# Nanobody mutations against a DUF669 domain-containing protein from Veillonella seminalis

Target sequence: MIQIKTDKRQGYMTDGGKKVPYGVYKCVVTAIGVDYTGNVPYFYLKVKVLTGEHRDEYINIYQAIDTGYGIWVVNRWLQALHDNISVEFKNYQSYTELIQTILATIKDKTVFTIDYQKDNVSLVKEG

Starting nanobody, numbered sequentially along the chain: DVQLQASGGGSVQAGGSLRLSCVASQNIYDFVYMGWYRQVPGSQRERVALIRSGGTRYAGSVEGRFTISRDNAKNSIYLQMNNLKPEDSAVYYCRALDEDSYWGQGTQVTVSS

In silico complex, binder last:
Amino acid sequence: MIQIKTDKRQGYMTDGGKKVPYGVYKCVVTAIGVDYTGNVPYFYLKVKVLTGEHRDEYINIYQAIDTGYGIWVVNRWLQALHDNISVEFKNYQSYTELIQTILATIKDKTVFTIDYQKDNVSLVKEG
Amino acid sequence: DVQLQASGGGSVQAGGSLRLSCVASQNIYDFVYMGWYRQVPGSQRERVALIRSGGTRYAGSVEGRFTISRDNAKNSIYLQMNNLKPEDSAVYYCRALDEDSYWGQGTQVTVSS
């Protein structure tokens, strides 16, 4: 039997206690960015749940982007947030600028459906 | 306005333990994450541990010895530091990240051989 799950492989998204349970939610994005404090850059994504039992609660997602795998994961999320336009990493400065441009377009207004699961998070724009 | 108050630092011999605490002025689940950082004079701040709704992460140099935790009822995070080494000596800062960074004042940890 081959065990492929480790906290370090995909552990950047492992569950360590949470307020909003796994599930599918309507949400808006309230923050995205890259945190350069310390020695590993981290992408973060914060969404606010709009409806249901967890209305006005937050889901926070983060991914280290010091490896090609981490960047690939974040590119998939950014593509979904950026009207399915392909996203490319060229360097950290331009990547951060692109992320801030995307946030400015969607912050607190564009509605997404988030499929929030232990090892897989995806977003789809509504309408 | 977010305020963070860190405490629990002190002096200890190598092999000893300390527990740091950081109390936030608001609900800590609303932050993207919180964490502990440390700084030795003349160096940049180093991320020691972070905690968020999805897990924890540690610097390699402290993994297995330090444990970050949180108590949401008390709006607090903690850093349990076991098997302390002289190279762990630093000022330790707690931090909360949203769109902006909020930093505590720092608490000195000194580990003597």

All structures and binding outcomes described here were computed rather than measured.

## CDR3 and the adjoining part of CDR1

The L97F variant, mutated in CDR3, was predicted to bind far worse than the starting design. L97 had rested against target D35 and Y44, whereas the variant had no reliable pose. The larger, rigid ring may have been hard to accommodate in this arrangement of the loops.

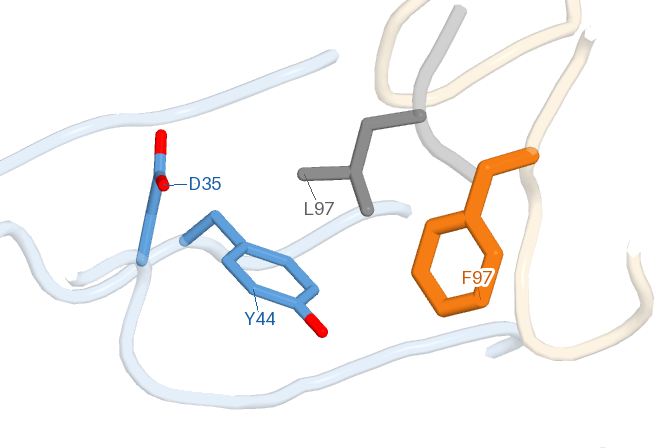
L97F beside target D35 and Y44, with the old side chain in gray, the new one in orange and target residues in blue. The close-ups each come from a single predicted structure, whose polar contacts are dashed; the discussion ignores those that don't recur across predictions.

A design combining V32Y in CDR1 with L97R and D98W in CDR3 was expected to show much weaker binding than the starting design. V32 had lain against target Y44 and K46, and D98 had formed a salt bridge with K46. No credible pose emerged. Crowding near Y44 and loss of the charge pair were both plausible causes.

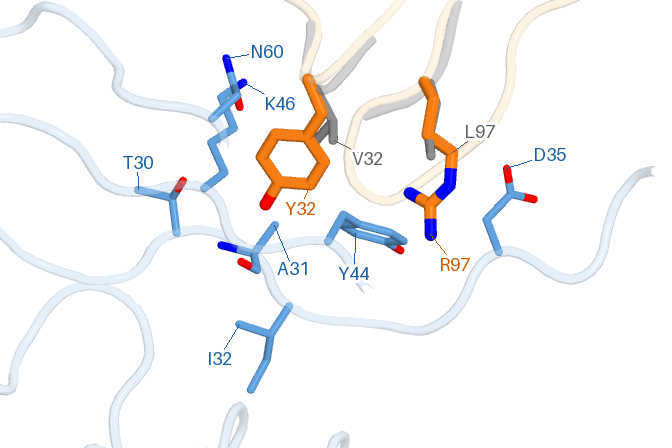
V32Y and L97R laid onto the earlier pose, near target D35, Y44, K46 and N60.

Grafting E99K onto CDR3 loosened the modelled grip on the target. E99 had formed a salt bridge with target K107, and the variant could not be placed with confidence. Reversing the charge presumably turned an attraction into a repulsion.

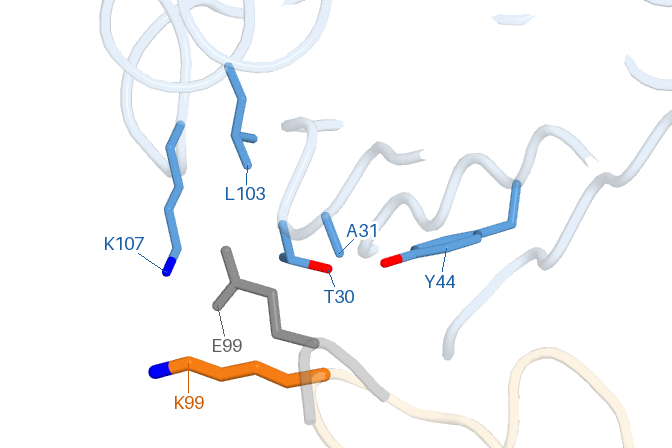
E99K with target A31, Y44, L103 and K107.

## The CDR1 and CDR2 loops

For the binder carrying R52L in CDR2, predicted association was on par with the starting design. R52 had hydrogen-bonded to target Y62 and the Y12 backbone while packing against M13 and Y62. Leucine kept only the packing on Y62, but the pose shifted and binder V32 gained packing and a backbone hydrogen bond there, perhaps compensating. The mutation was not retained at this step.

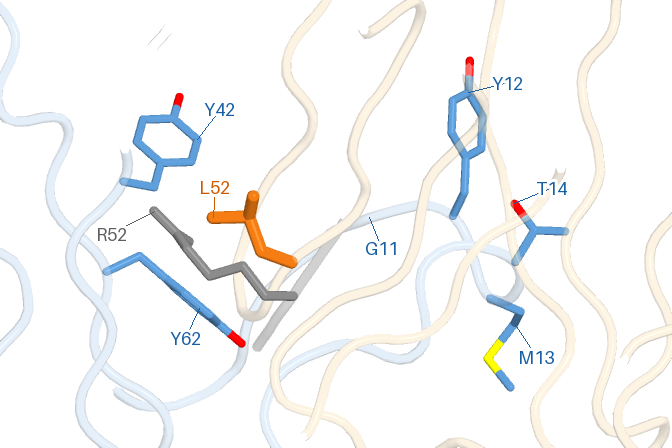
R52L with target Y12, M13, Y42 and Y62.

The variant with Y29G in CDR1, R57P in CDR2 and D98G in CDR3 was computed to bind far worse and had no dependable pose. Y29 had packed against target K19 and D98 had paired with K46, while R57 only grazed Y12, Y42 and Y62. Glycine removed two interacting side chains, and proline may have distorted the backbone, but these effects could not be separated.

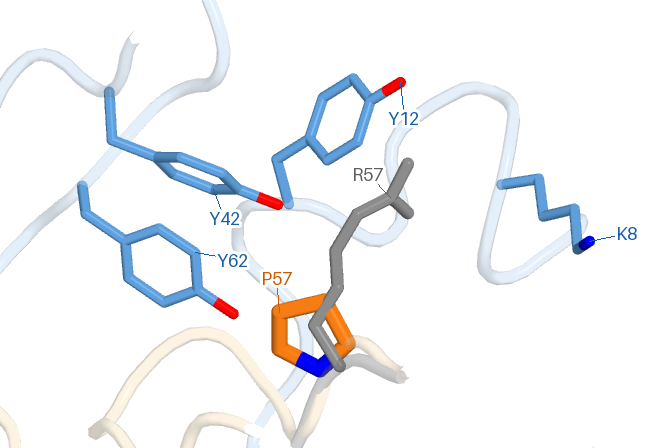
R57P laid onto the earlier pose, near target K8, Y12, Y42 and Y62.

V32A alone was expected to give much weaker binding than the starting design. Valine had sat against target Y44 and K46, and with alanine no convincing pose was found. Losing just two methyl groups was enough, suggesting that the interface relied on nonpolar bulk here.

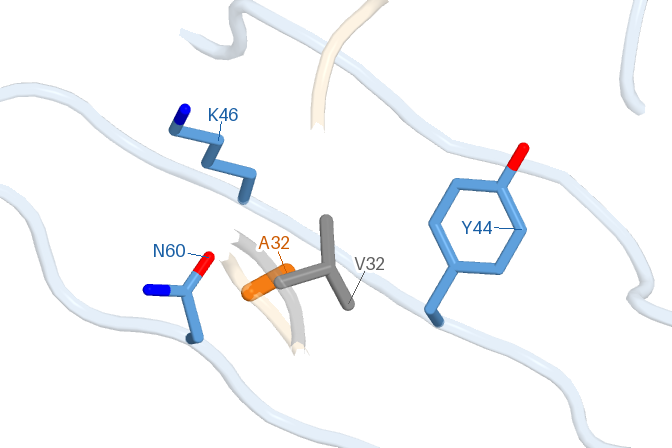
V32A laid onto the earlier pose, near target Y44, K46 and N60.

Introducing N27S into CDR1 left the predicted grip about unchanged. N27 had only brushed target K19, and serine made no lasting contact in the shifted pose, so this position appeared peripheral. The starting sequence remained the working design.

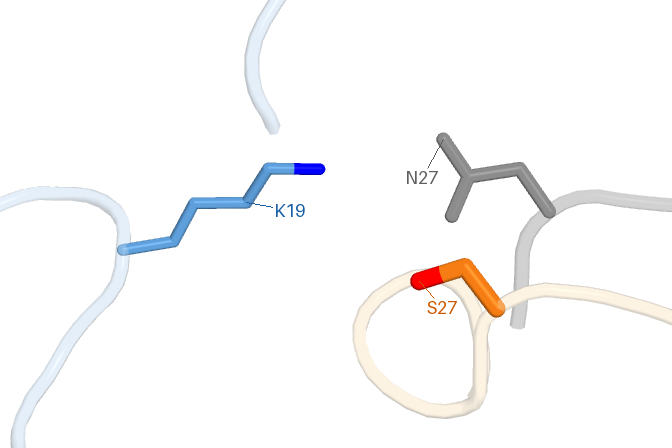
N27S beside target K19.

## The CDR2 turn and its neighbours

With G54D in CDR2, computed association was favored over the working design. G54 had made backbone hydrogen bonds with target T14 and G16; aspartate instead packed on Y62 in a shifted pose. Binder V32 and S53 gained backbone hydrogen bonds to Y62, and V32 also packed against it, while binder L50 left Y42 and R52 lost its bond to Y62. The benefit may have come from reseating the loops more than from the new charge. G54D was carried forward.

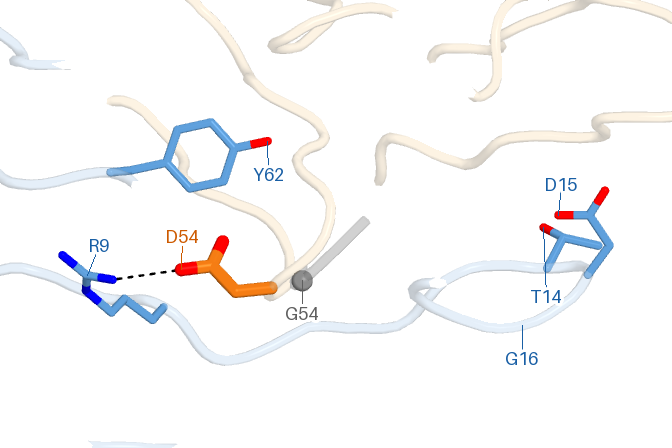
G54D with target T14, D15, G16 and Y62.

The V32T, D54F and R57S variant was predicted to bind far worse than this new working design and lacked a reliable pose. V32 had packed on target Y44, K46 and Y62, D54 had touched Y62, and R57 had by then formed a hydrogen bond with Y42. A hydroxyl in the nonpolar contact at 32, a large ring at 54 or the shortening at 57 could each have contributed.

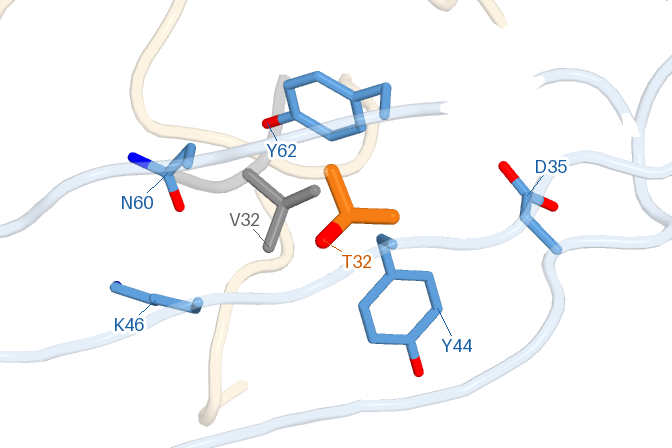
V32T with target Y44, K46, N60 and Y62.

A design with F31H and V32M in CDR1, together with D54E, was expected to show much weaker binding. F31 had made only marginal contact with target N60, whereas V32 and D54 both met Y62. No trustworthy pose resulted. Flexible methionine may have fitted less well than compact valine, although its effect was not isolated.

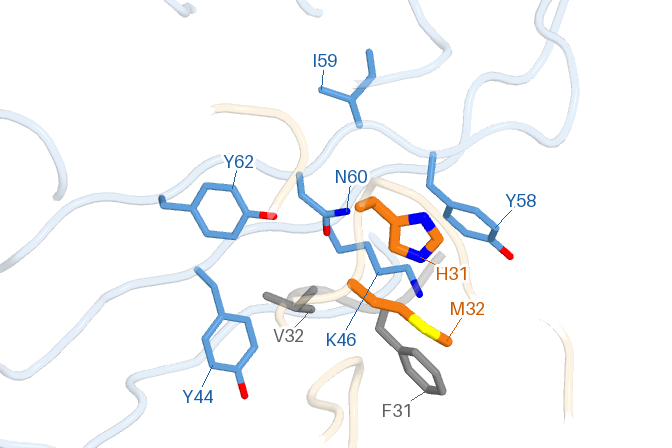
V32M and F31H laid onto the earlier pose, near target Y44, K46, Y58, N60 and Y62.

Adding Y29W and D30A in CDR1 and Y58F in CDR2 left the modelled grip essentially unchanged. Tryptophan kept the packing of Y29 on target K18 but lost its packing and hydrogen bond at K19. A30, like D30, packed on target Y58 and bonded to K46 through its backbone, which needs no particular side chain. Binder F58 gained a contact with target Q10 where tyrosine had had no steady one. None of these mutations was kept.

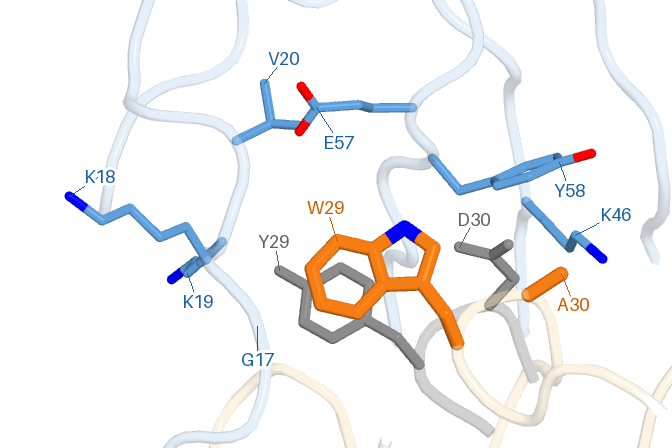
Y29W and D30A with target K18, K19, K46 and Y58.

For the binder carrying S53D in CDR2, predicted association was strongly favored over the working design. Serine had hydrogen-bonded to target Y62 through both side chain and backbone. Aspartate kept the backbone bond, packed on Y62 and added a hydrogen bond to N60, whose amide is a suitable donor for a carboxylate. Elsewhere, binder E99 gained packing on target K107 and R95 lost it on T37. The link to N60 offered a likely explanation, and S53D joined the working design.

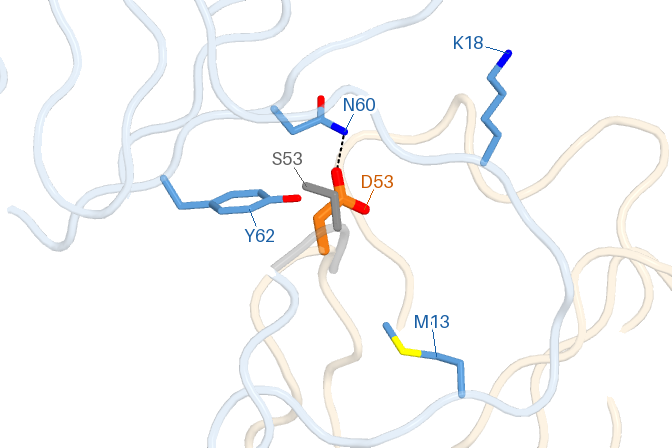
S53D with target M13, K18, N60 and Y62.

## The surface around target Y44, N60 and Y62

The variant combining V32I and Y33T in CDR1 with R52L in CDR2 was computed to bind better. In a shifted pose, I32 packed on target Y44, K46 and N60, giving up the contacts of valine with Y62. T33 kept the packing of tyrosine on Y62 but lost its hydrogen bond and packing at D35. L52 touched Y62 but, unlike arginine, not Y42.

Binder R47, in the framework, now formed a salt bridge with target D35 and a hydrogen bond to the T37 backbone, and binder D30 paired with K19. These gains may have outweighed the loss of a hydrogen bond from binder Y37 to T37, and of contacts from D53 and D54 to Y62. No single mutation could be credited from this comparison, and all three were carried forward.

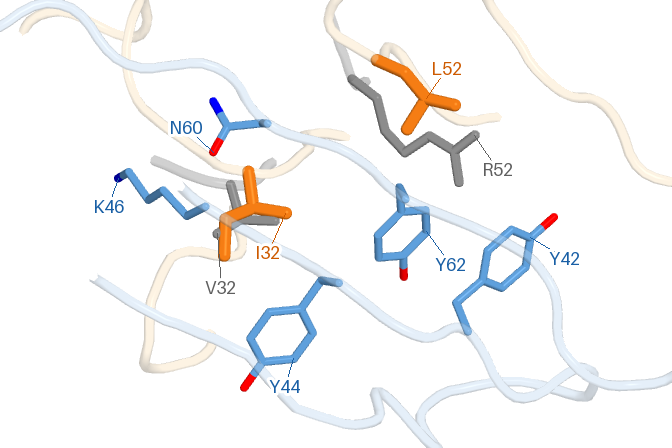
V32I and R52L with target Y42, Y44, K46, N60 and Y62.

The reversion I32V was expected to bind more weakly than the working design, which isolated a contribution from isoleucine. Valine still touched target Y44, K46 and N60 and also reached Y62, so the contacts alone did not explain the drop. The extra carbon of isoleucine may have filled the site more snugly.

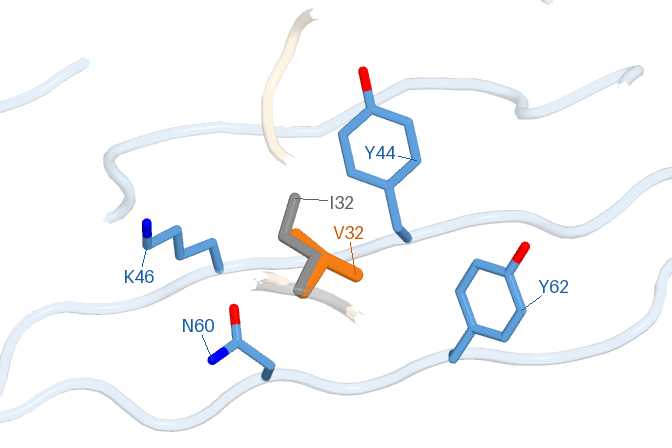
I32V with target Y44, K46, N60 and Y62.

Grafting L97F onto this working design left its predicted grip about the same. Phenylalanine kept the packing of leucine on target D35 and Y44 and added Y62. As the pose moved, binder L50 met target Y42 and D54 packed against and hydrogen-bonded to Y22, but E99 lost its salt bridge with K107. The same mutation had been very costly in the starting design, so tolerance of the ring evidently depended on the surrounding residues. Leucine was kept.

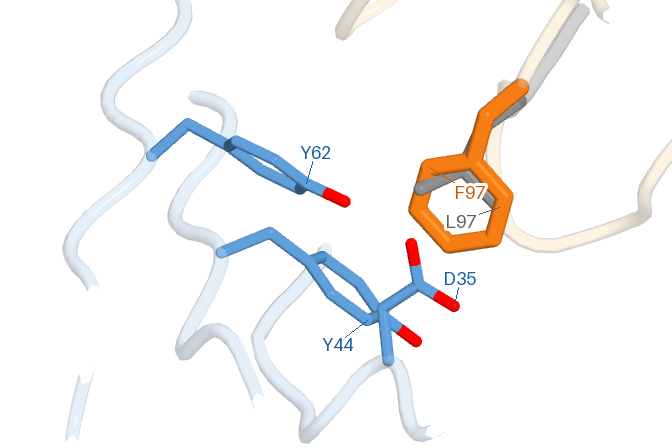
L97F with target D35, Y44 and Y62.

With the reversion D53S, modelled association was disfavored relative to the working design. D53 had packed on target N60, hydrogen-bonded to its side chain and backbone, and made a backbone-to-backbone bond with K18. Serine kept the packing and the bond to the N60 backbone but missed the side chain, and its own backbone bonded to K19 instead. In the shifted pose, binder Y29 gained packing on K18 while D30 lost its salt bridge with K19. This again suggested that engaging the N60 amide mattered.

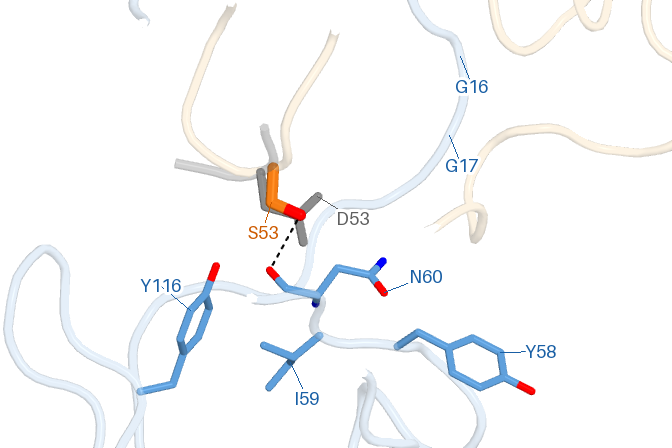
D53S with target G17, Y58, N60 and Y116.

The variant with F31W in CDR1 and D53N and T56N in CDR2 was predicted to bind worse. W31 preserved the backbone hydrogen bond to target N60, and binder D30 added another. N53, however, merely packed on N60, without the hydrogen bonds of aspartate, and N56 traded the packing of threonine on D15 for a glancing contact with G16. The result fitted a preference for aspartate at 53 without isolating it.

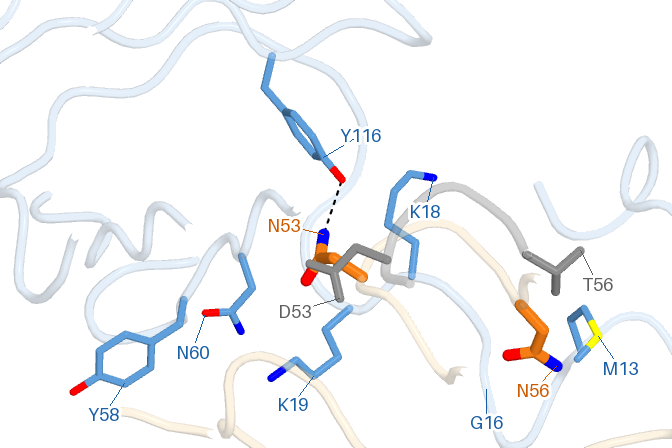
D53N and T56N with target G16, K18, Y58 and N60.

## The whole interface

The best design overall carried V32I, Y33T, R52L, S53D and G54D. It had a confidently modelled interface and was predicted to bind far better than the starting nanobody.

Final sequence: DVQLQASGGGSVQAGGSLRLSCVASQNIYDFITMGWYRQVPGSQRERVALILDDGTRYAGSVEGRFTISRDNAKNSIYLQMNNLKPEDSAVYYCRALDEDSYWGQGTQVTVSS

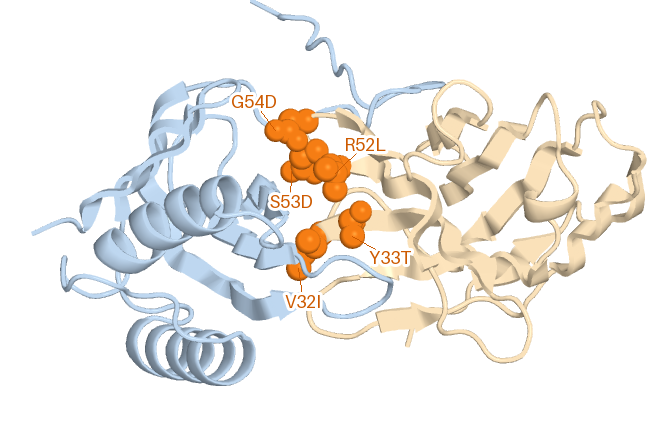
The final complex, with the target in pale blue, the binder in pale orange and side chains that differ from the start as orange spheres.

The predictions favored a branched, nonpolar residue at binder position 32 against target Y44, K46 and N60, with isoleucine ahead of valine, and an aspartate at 53 hydrogen-bonded to N60. Aspartate was also preferred to glycine at 54, possibly through its effect on the pose. Target Y62 was covered by binder T33, L50 and L52, while leucine sufficed at 97 against D35 and Y44.

Complementary charges surrounded this core in the favored model. Binder D30, D98 and E99 paired with target K19, K46 and K107, respectively, and binder R47 and R95 with D35. Of these, only E99 was mutated alone. The framework also took part, with binder Y37 and W103 against target T37, and S69, R70 and Y78 along the target loop from Y12 to G16.

The predictions argued against alanine at 32, serine at 53 and lysine at 99. Designs that replaced D98, or placed tyrosine, threonine or methionine at 32, also fared poorly, though always alongside other mutations. Phenylalanine at 97 offered no predicted gain in either setting and a large loss in one.